Q: What are the two sequences?

A: The target is a bacterial GNAT family acetyltransferase, possibly just one domain: MHAFDIDKLRQPGVTFWSAWFGEEIAGCGALKRLDAWRGELKSMRVADAFLGRGVGRAMLEHLIAEARKRGMRSLWLETGSSAAFTPALRLYESAGFVRCGPFDGYTDDPFSVFMTREL

The starting binder is a nanobody: QVQLVESGGGLVQTGGSLRLSCAASGRTSGIFGMGWFRQAPGKEREFVSSIQVSNGETFYANSVKGRFTISRDNAKNTVYLQMNSLKAEDTAVYYCAAEALTSRPENQLKLKRYWGQGTQVTVSS

Here is the predicted structure of the unmutated complex.
């Protein structure tokens, strides 16, 4: 599962970003601190009107840079395993993420893909 | 503060080829993509092609796939659009565009698009 509702994004240790083209939302994403060394990317989404134009990678690179600035040594994420999530998986793989097992209280789930990268 | 300068437009017959260039200068920080839009008379400006700065990934409108190729020379901050098998419907002013994602207060990111002056491409039979 890639995204959580807005209430989960407003928890301690979670920072939320939104991206805008004028007054039109283009995307969002969040960075959660798991511990001193690990962060989790959450709620990464690009609005339909902005798909296929590089906005997703630009936002991902912003969050990676922020994680480094905060002293994190690795990033972790959970996303869906269905065909609908193939573009996200390609994006993460192209950004150096590799598949891994569940982390941080997640359980193994055939509908979830877990990924991590060193920073 | 980004300046985009296009070149390479002109008159060409159907089936011919042209190569457009766009050089970027000034404040280029935050630019994640460069590419091309076009505007035919009486029509809205439409996306043609773009290239991602960080990894070279390319994007194309369906109407130009297989005929146009975008590329970038990172050392010169220049993008190129090779246009092959040109058709009358490709006649338009072609605008270079750059897109940037910049930080704003309160964890907002602003997506901006910058435009060149345009170069005319005319395809005649």
């Amino acid at each position: 599962m890639h995204a959580f509702d807005i209430d989960k994004l407003r928890q301690p240790g979670v920072t939320f970003w939104s991206a805008w083209f004028g007054e039109e939302i283009a995307g969002c994403g969040a960075l959660k601190r798991l511990d001193a060394w690990r962060g989790e990317l959450k709620s990464m989404r690009v609005a339909d009107a902005f798909l296929g134009r590089g906005v997703g990678r630009a936002m991902l690179e912003h969050l990676i840079a922020e994680a480094r600035k905060r002293g994190m040594r690795s990033l972790w994420l959970e996303t869906g395993s269905s065909a609908a999530f193939t573009p996200a998986l390609r994006l993460y793989e192209s950004a150096g993420f590799v598949r891994c097992g569940p982390f941080d209280g997640y359980t193994d789930d055939p509908f979830s893909v877990f990924m991590t990268r060193e920073l | 503060q980004v300046q985009l300068v296009e070149s390479g437009g002109g008159l060409v017959q159907t089936g011919g080829s042209l190569r457009l260039s766009c050089a970027a200068s000034g404040r280029t920080s935050g630019i994640f993509g460069m590419g091309w839009f076009r505007q035919a008379p009486g029509k809205e400006r439409e996306f043609v092609s773009s290239i991602q700065v960080s990894n070279g990934e390319t994007f194309y409108a369906n109407s130009v796939k297989g005929r146009f190729t975008i590329s970038r020379d990172n050392a010169k901050n220049t993008v190129y659009l090779q246009m092959n098998s040109l058709k009358a419907e490709d006649t338009a002013v072609y605008y270079c565009a750059a897109e940037a994602l910049t930080s704003r207060p309160e964890n907002q990111l602003k997506l901006k698009r910058y435009w060149g002056q345009g170069t005319q491409v005319t395809v005649s039979s």

Numbering runs sequentially along each chain, without an antibody scheme. All structures and changes in binding here are predictions, not measurements.

Q: Where does the nanobody sit?

A: It covers a target strand around Trp17 to Phe21, a loop containing Arg53, and a helix spanning Val55 to His62. In CDR3, Asn107, Leu109 and Leu111 make backbone hydrogen bonds to the strand, while Leu101 touches the helix. Phe32 in CDR1 and several CDR2 residues meet the loop and helix.

Q: What comes of changing glutamate 99 to aspartate, leucine 109 to methionine and leucine 111 to isoleucine, all in CDR3?

A: The design is a poorer predicted binder than the start, which remains the current lead. Asp99 gains a salt bridge to target Arg53, and Met109 reaches further along the helix. However, Ile111 trades target Phe50 for Val55, and CDR2 loses its contacts with target Arg57 and Glu61, which may outweigh the gains.

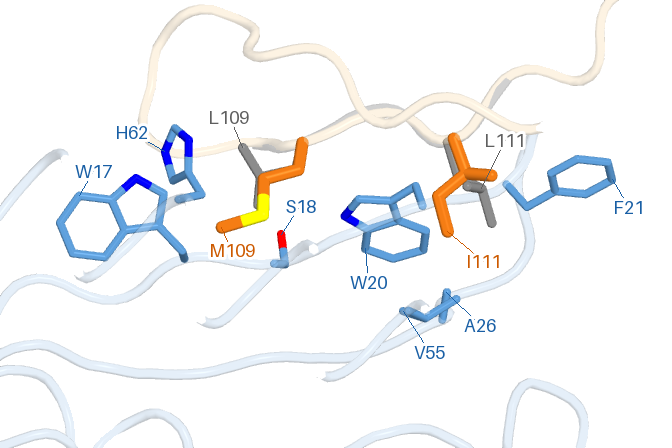
Leucine 109 to methionine and leucine 111 to isoleucine near target Trp17, Trp20 and Phe21, with old side chains gray, new ones orange and target residues blue. These views use one predicted model apiece and draw its polar contacts as dashes; the text follows the consensus of the predictions, so the two can differ.

Q: How about phenylalanine 32 to methionine, asparagine 55 to aspartate and phenylalanine 59 to methionine?

A: These are predicted to destabilize the complex greatly. No reliable binding arrangement emerges. The two phenylalanines covered the target from Gly52 to Ala58, and flexible chains may replace flat rings poorly there, though the Asn55 substitution beside target Arg57 could also matter.

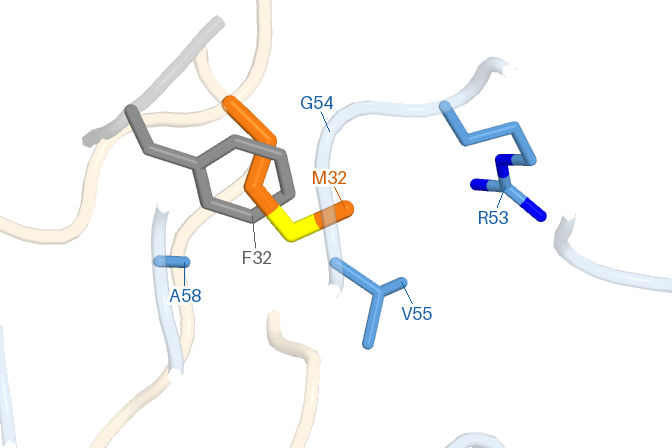
Phenylalanine 32 to methionine beside target Gly54, Val55 and Ala58.

Q: And glutamate 99 to valine, leucine 101 to glutamate and arginine 113 to tyrosine?

A: This design comes out far behind in the prediction. Its placement is uncertain, so the new contacts are unknown. Leu101 lay against target Ala58 and Met59, where burying a charge could be costly, but that substitution is not isolated.

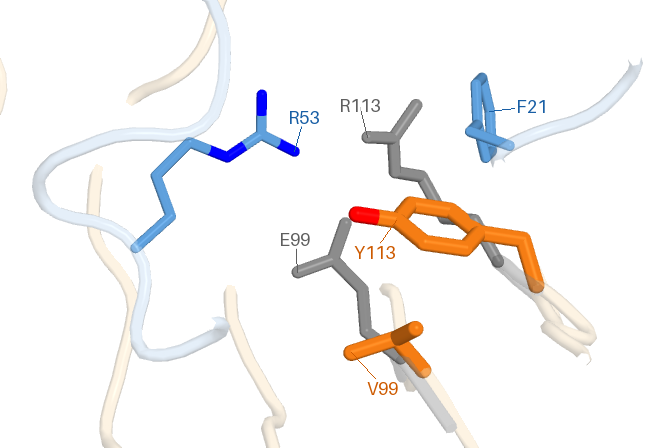
Arginine 113 to tyrosine and glutamate 99 to valine, overlaid on the earlier pose near target Phe21 and Arg53.

Q: What about glutamine 52 to aspartate, phenylalanine 59 to histidine and serine 103 to isoleucine?

A: It is expected to be a much weaker binder. Gln52 rested against target Arg57, Phe59 covered the target loop, and Ser103 grazed target His62. With no dependable model of the new complex, the cause stays open.

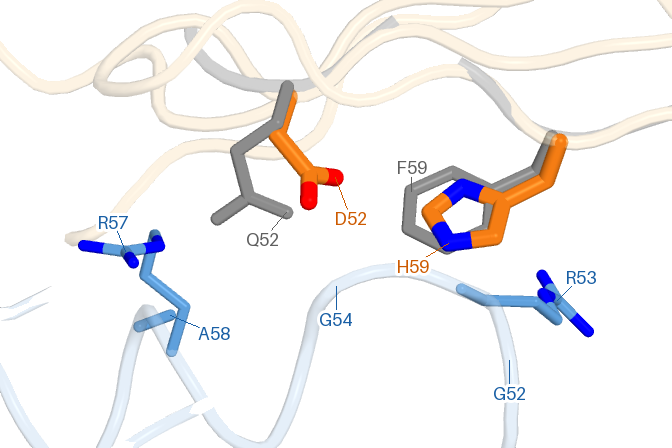
Glutamine 52 to aspartate and phenylalanine 59 to histidine, overlaid on the earlier pose near target Arg53 and Arg57.

Q: What happens with serine 54 to phenylalanine and glutamine 108 to isoleucine?

A: The pair is predicted to stabilize the complex and becomes the current lead. In CDR2, Phe54 replaces a hydrogen bond to target Glu61 with broader contact across Arg57, Ala58 and Glu61. In CDR3, Ile108 settles against target Trp20, which glutamine only brushed. Added nonpolar contact plausibly outweighs the few contacts that other CDR2 residues give up.

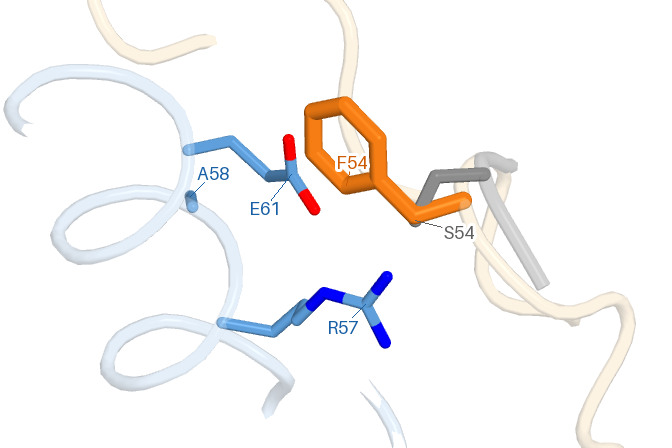
Serine 54 to phenylalanine beside target Arg57, Ala58 and Glu61.

Q: How do phenylalanine 32 to leucine, isoleucine 108 to leucine and arginine 113 to lysine fare?

A: They are predicted to be strongly deleterious. Each preserves nonpolar character or charge, yet the binder finds no convincing placement. The fit of Phe32 on the target helix, or Ile108 on target Trp20, may depend on shape.

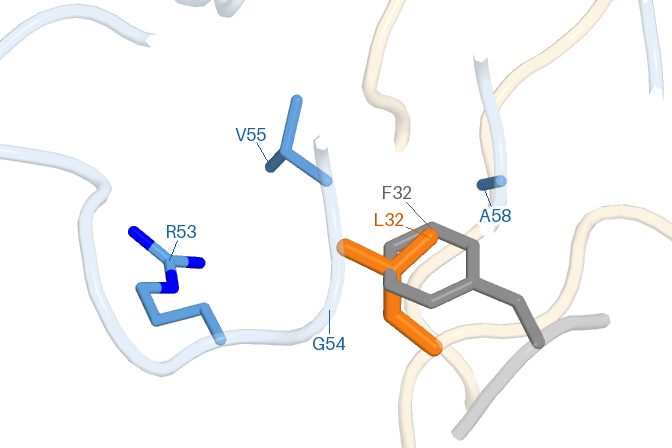
Phenylalanine 32 to leucine beside target Gly54, Val55 and Ala58.

Q: And phenylalanine 32 to isoleucine with glutamate 99 to leucine?

A: This is predicted to be about neutral, so the current lead stays. The binder adopts a different pose, with Ile32 moving along the target helix to Ala58, Met59 and His62. Glu99, which in the lead forms a salt bridge with target Arg53, gives way to a leucine touching target Ala19, Phe21 and Val55, perhaps an even trade.

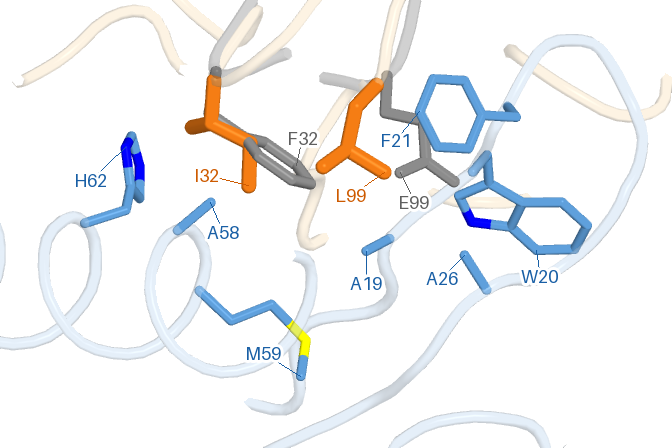
Phenylalanine 32 to isoleucine and glutamate 99 to leucine near target Phe21, Ala58 and His62, with the old binder overlaid on the new pose.

Q: What of glutamine 52 to asparagine, asparagine 55 to glycine and leucine 101 to methionine?

A: The design comes out ahead in the prediction and is the new current lead. Both CDR2 positions remain marginal to the interface, and Met101 meets target Ala58 and Met59 as leucine did. The unchanged Leu111 gains contact with target Trp20 and Val55, suggesting a subtle resettling, but the contacts single out no substitution.

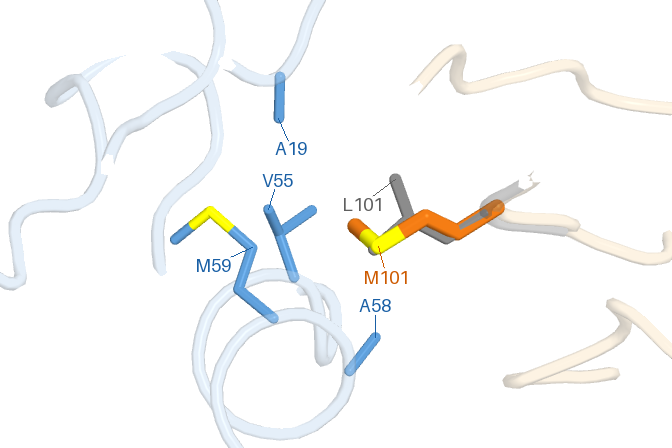
Leucine 101 to methionine beside target Ala58 and Met59.

Q: What follows from asparagine 107 to leucine, leucine 109 to asparagine and arginine 113 to tyrosine?

A: This is a far poorer predicted binder. Its position on the target is unresolved. Leu109 sat among target Trp17, Ala19 and His62, bridging strand and helix. A polar amide probably fills that space badly, although the other substitutions may contribute.

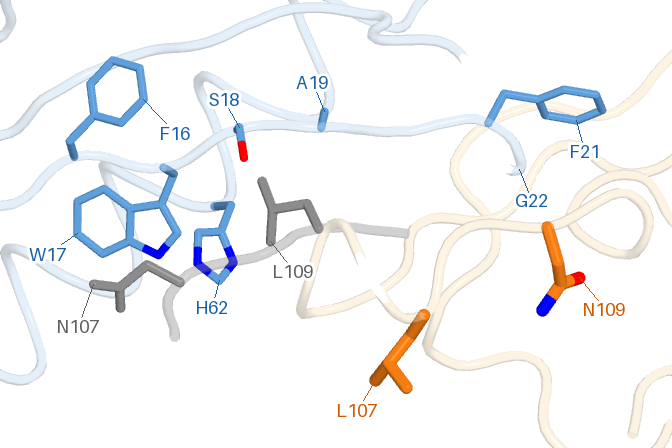
Leucine 109 to asparagine and asparagine 107 to leucine, overlaid on the earlier pose near target Trp17, Ala19 and His62.

Q: How about glycine 33 to glutamine, serine 103 to proline and leucine 111 to methionine?

A: Together they are predicted to be beneficial, and all carry forward into the current lead. Gln33 gives CDR1 a new contact with target Arg53, and Pro103 rests against target His62, which serine scarcely reached. Met111 keeps the backbone bond to target Trp20 and lies among Ala19, Phe21 and Val55. Binder Asn107 also gains a hydrogen bond to the backbone of target Phe16. These additions seem to offset several lost contacts with the helix.

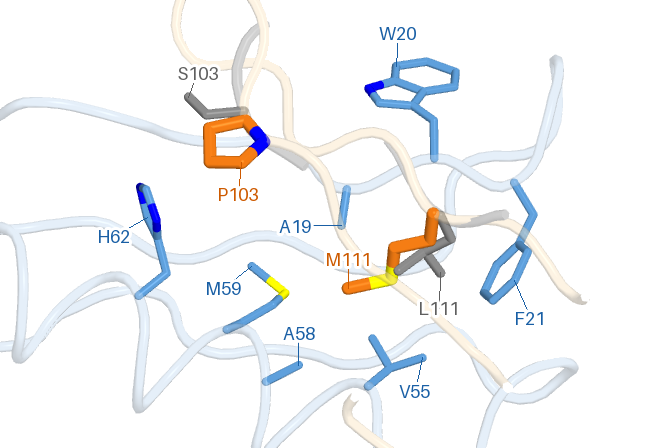
Leucine 111 to methionine and serine 103 to proline near target Ala19, Phe21 and His62.

Q: What about phenylalanine 32 to isoleucine with proline 103 to alanine?

A: This is expected to be a weaker binder than the current lead. Ile32 keeps target Ala58 but exchanges Gly54 for Val55. Ala103 hardly reaches target His62, and binder Met101 loses that residue too, so poorer coverage of the histidine is one possible reason.

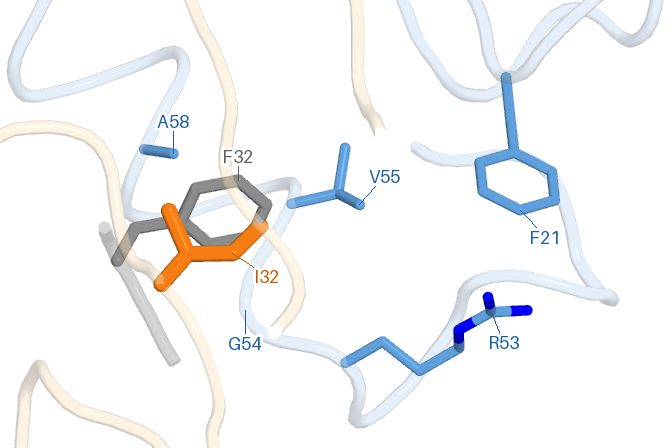
Phenylalanine 32 to isoleucine beside target Gly54, Val55 and Ala58.

Q: And phenylalanine 54 to glycine with asparagine 107 to glycine?

A: The pair is predicted to destabilize the complex. Binder position 54 loses its cover of target Arg57 and Glu61. Gly107 retains the backbone bond to target Ser18, but not the bond to Phe16 or the contact with Trp17. Losing either side chain could account for the result.

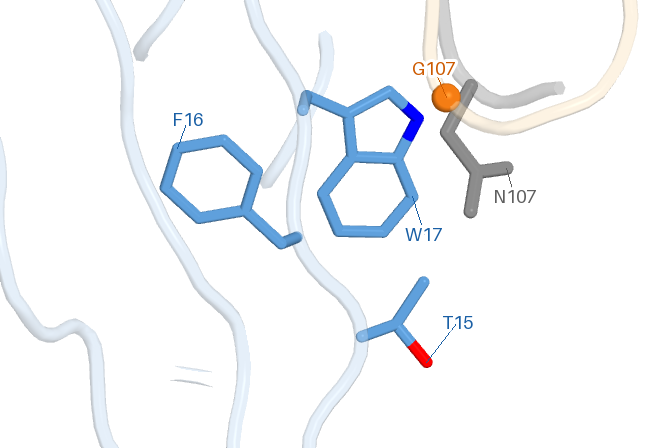
Asparagine 107 to glycine beside target Phe16 and Trp17.

Q: What comes of glutamine 33 to asparagine, methionine 111 to leucine and arginine 113 to leucine?

A: The design comes out behind in the prediction. Asn33 bonds to the backbone of target Arg53 instead of lying against that residue, and Leu111 keeps methionine's contacts. Leu113 removes a positive charge near Arg53 and touches target Phe21, which looks helpful. Binder Glu99 and Met101 lose target Phe21 and His62 respectively, but the contacts give no clear explanation.

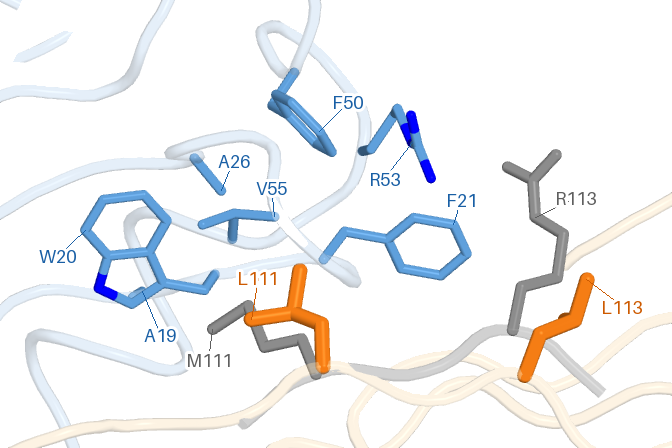
Methionine 111 to leucine and arginine 113 to leucine near target Phe21, Arg53 and Val55.

Q: What if phenylalanine 32 to isoleucine, proline 103 to alanine and asparagine 107 to glycine are combined?

A: They are predicted to be strongly deleterious. Ile32 touches the same target residues as phenylalanine, but Ala103 largely releases target His62, and Gly107 gives up Phe16 and Trp17. The first two substitutions cost less without the third, which suggests that the Asn107 side chain matters.

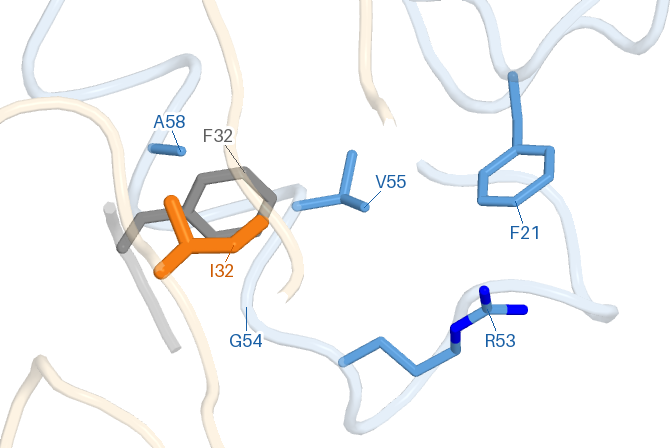
Phenylalanine 32 to isoleucine near target Gly54 and Ala58.

Q: How do serine 50 to leucine, glycine 55 to glutamate and methionine 111 to tyrosine fare?

A: The result is a poorer predicted binder. Leu50 and Glu55 in CDR2 only skim the target. Tyr111 reaches target Ala26 and Phe50 but leaves Ala19, while binder Phe32 loses target Gly54 and Glu99 loses target Phe21. The bulky ring may displace its neighbours.

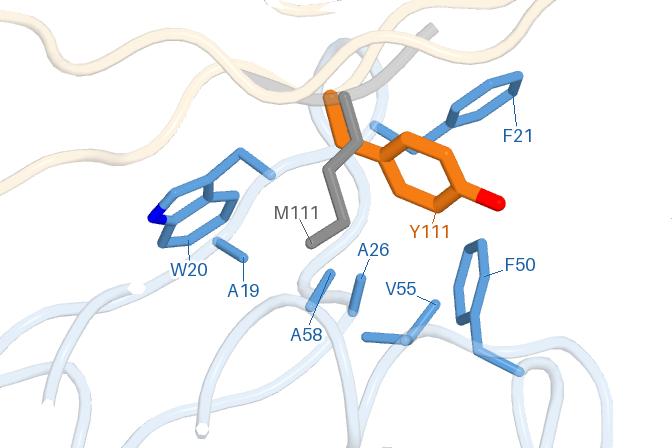
Methionine 111 to tyrosine among target Ala19, Phe21, Ala26 and Phe50.

Q: And phenylalanine 54 to valine, methionine 101 to isoleucine and lysine 110 to serine?

A: This is expected to be a weaker binder. Val54 keeps target Arg57 but loses Glu61, and Ile101 keeps target Ala58 but loses His62. Position 110 stays peripheral. The shorter, branched side chains appear to span less of the helix.

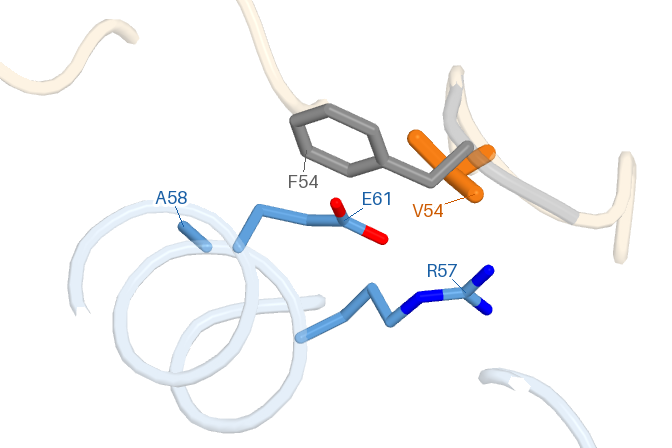
Phenylalanine 54 to valine beside target Arg57 and Glu61.

Q: Which design is best overall?

A: The lead that gained Gln33, Pro103 and Met111, also carrying Asn52, Phe54, Gly55, Met101 and Ile108. It is a far better predicted binder than the start, with a confidently modelled interface: QVQLVESGGGLVQTGGSLRLSCAASGRTSGIFQMGWFRQAPGKEREFVSSINVFGGETFYANSVKGRFTISRDNAKNTVYLQMNSLKAEDTAVYYCAAEAMTPRPENILKMKRYWGQGTQVTVSS

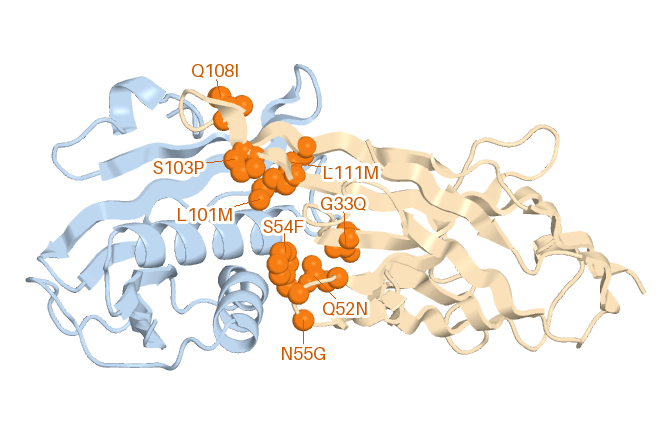
The final complex, with the target pale blue, the binder pale orange and side chains that differ from the start as orange spheres.

Q: What does this target want from a binder?

A: The predictions favor a CDR3 whose backbone pairs with target Ser18 and Trp20, supported by Asn107 bonding to target Phe16 and nonpolar Ile108, Leu109 and Met111 covering the strand. On the target helix, they favor aromatic rings at binder positions 32 and 54, with Met101 and Pro103 against target His62. Target Arg53 is met by binder Gln33 and a salt bridge from Glu99.

They disfavor designs that shrink binder positions 54, 103 or 107, put charge at 101 or polarity at 109, or place tyrosine at 111. No design replacing Phe32 or Arg113 comes out ahead, despite the latter's like charge near target Arg53. Since substitutions come in groups, these preferences for individual positions remain inferences.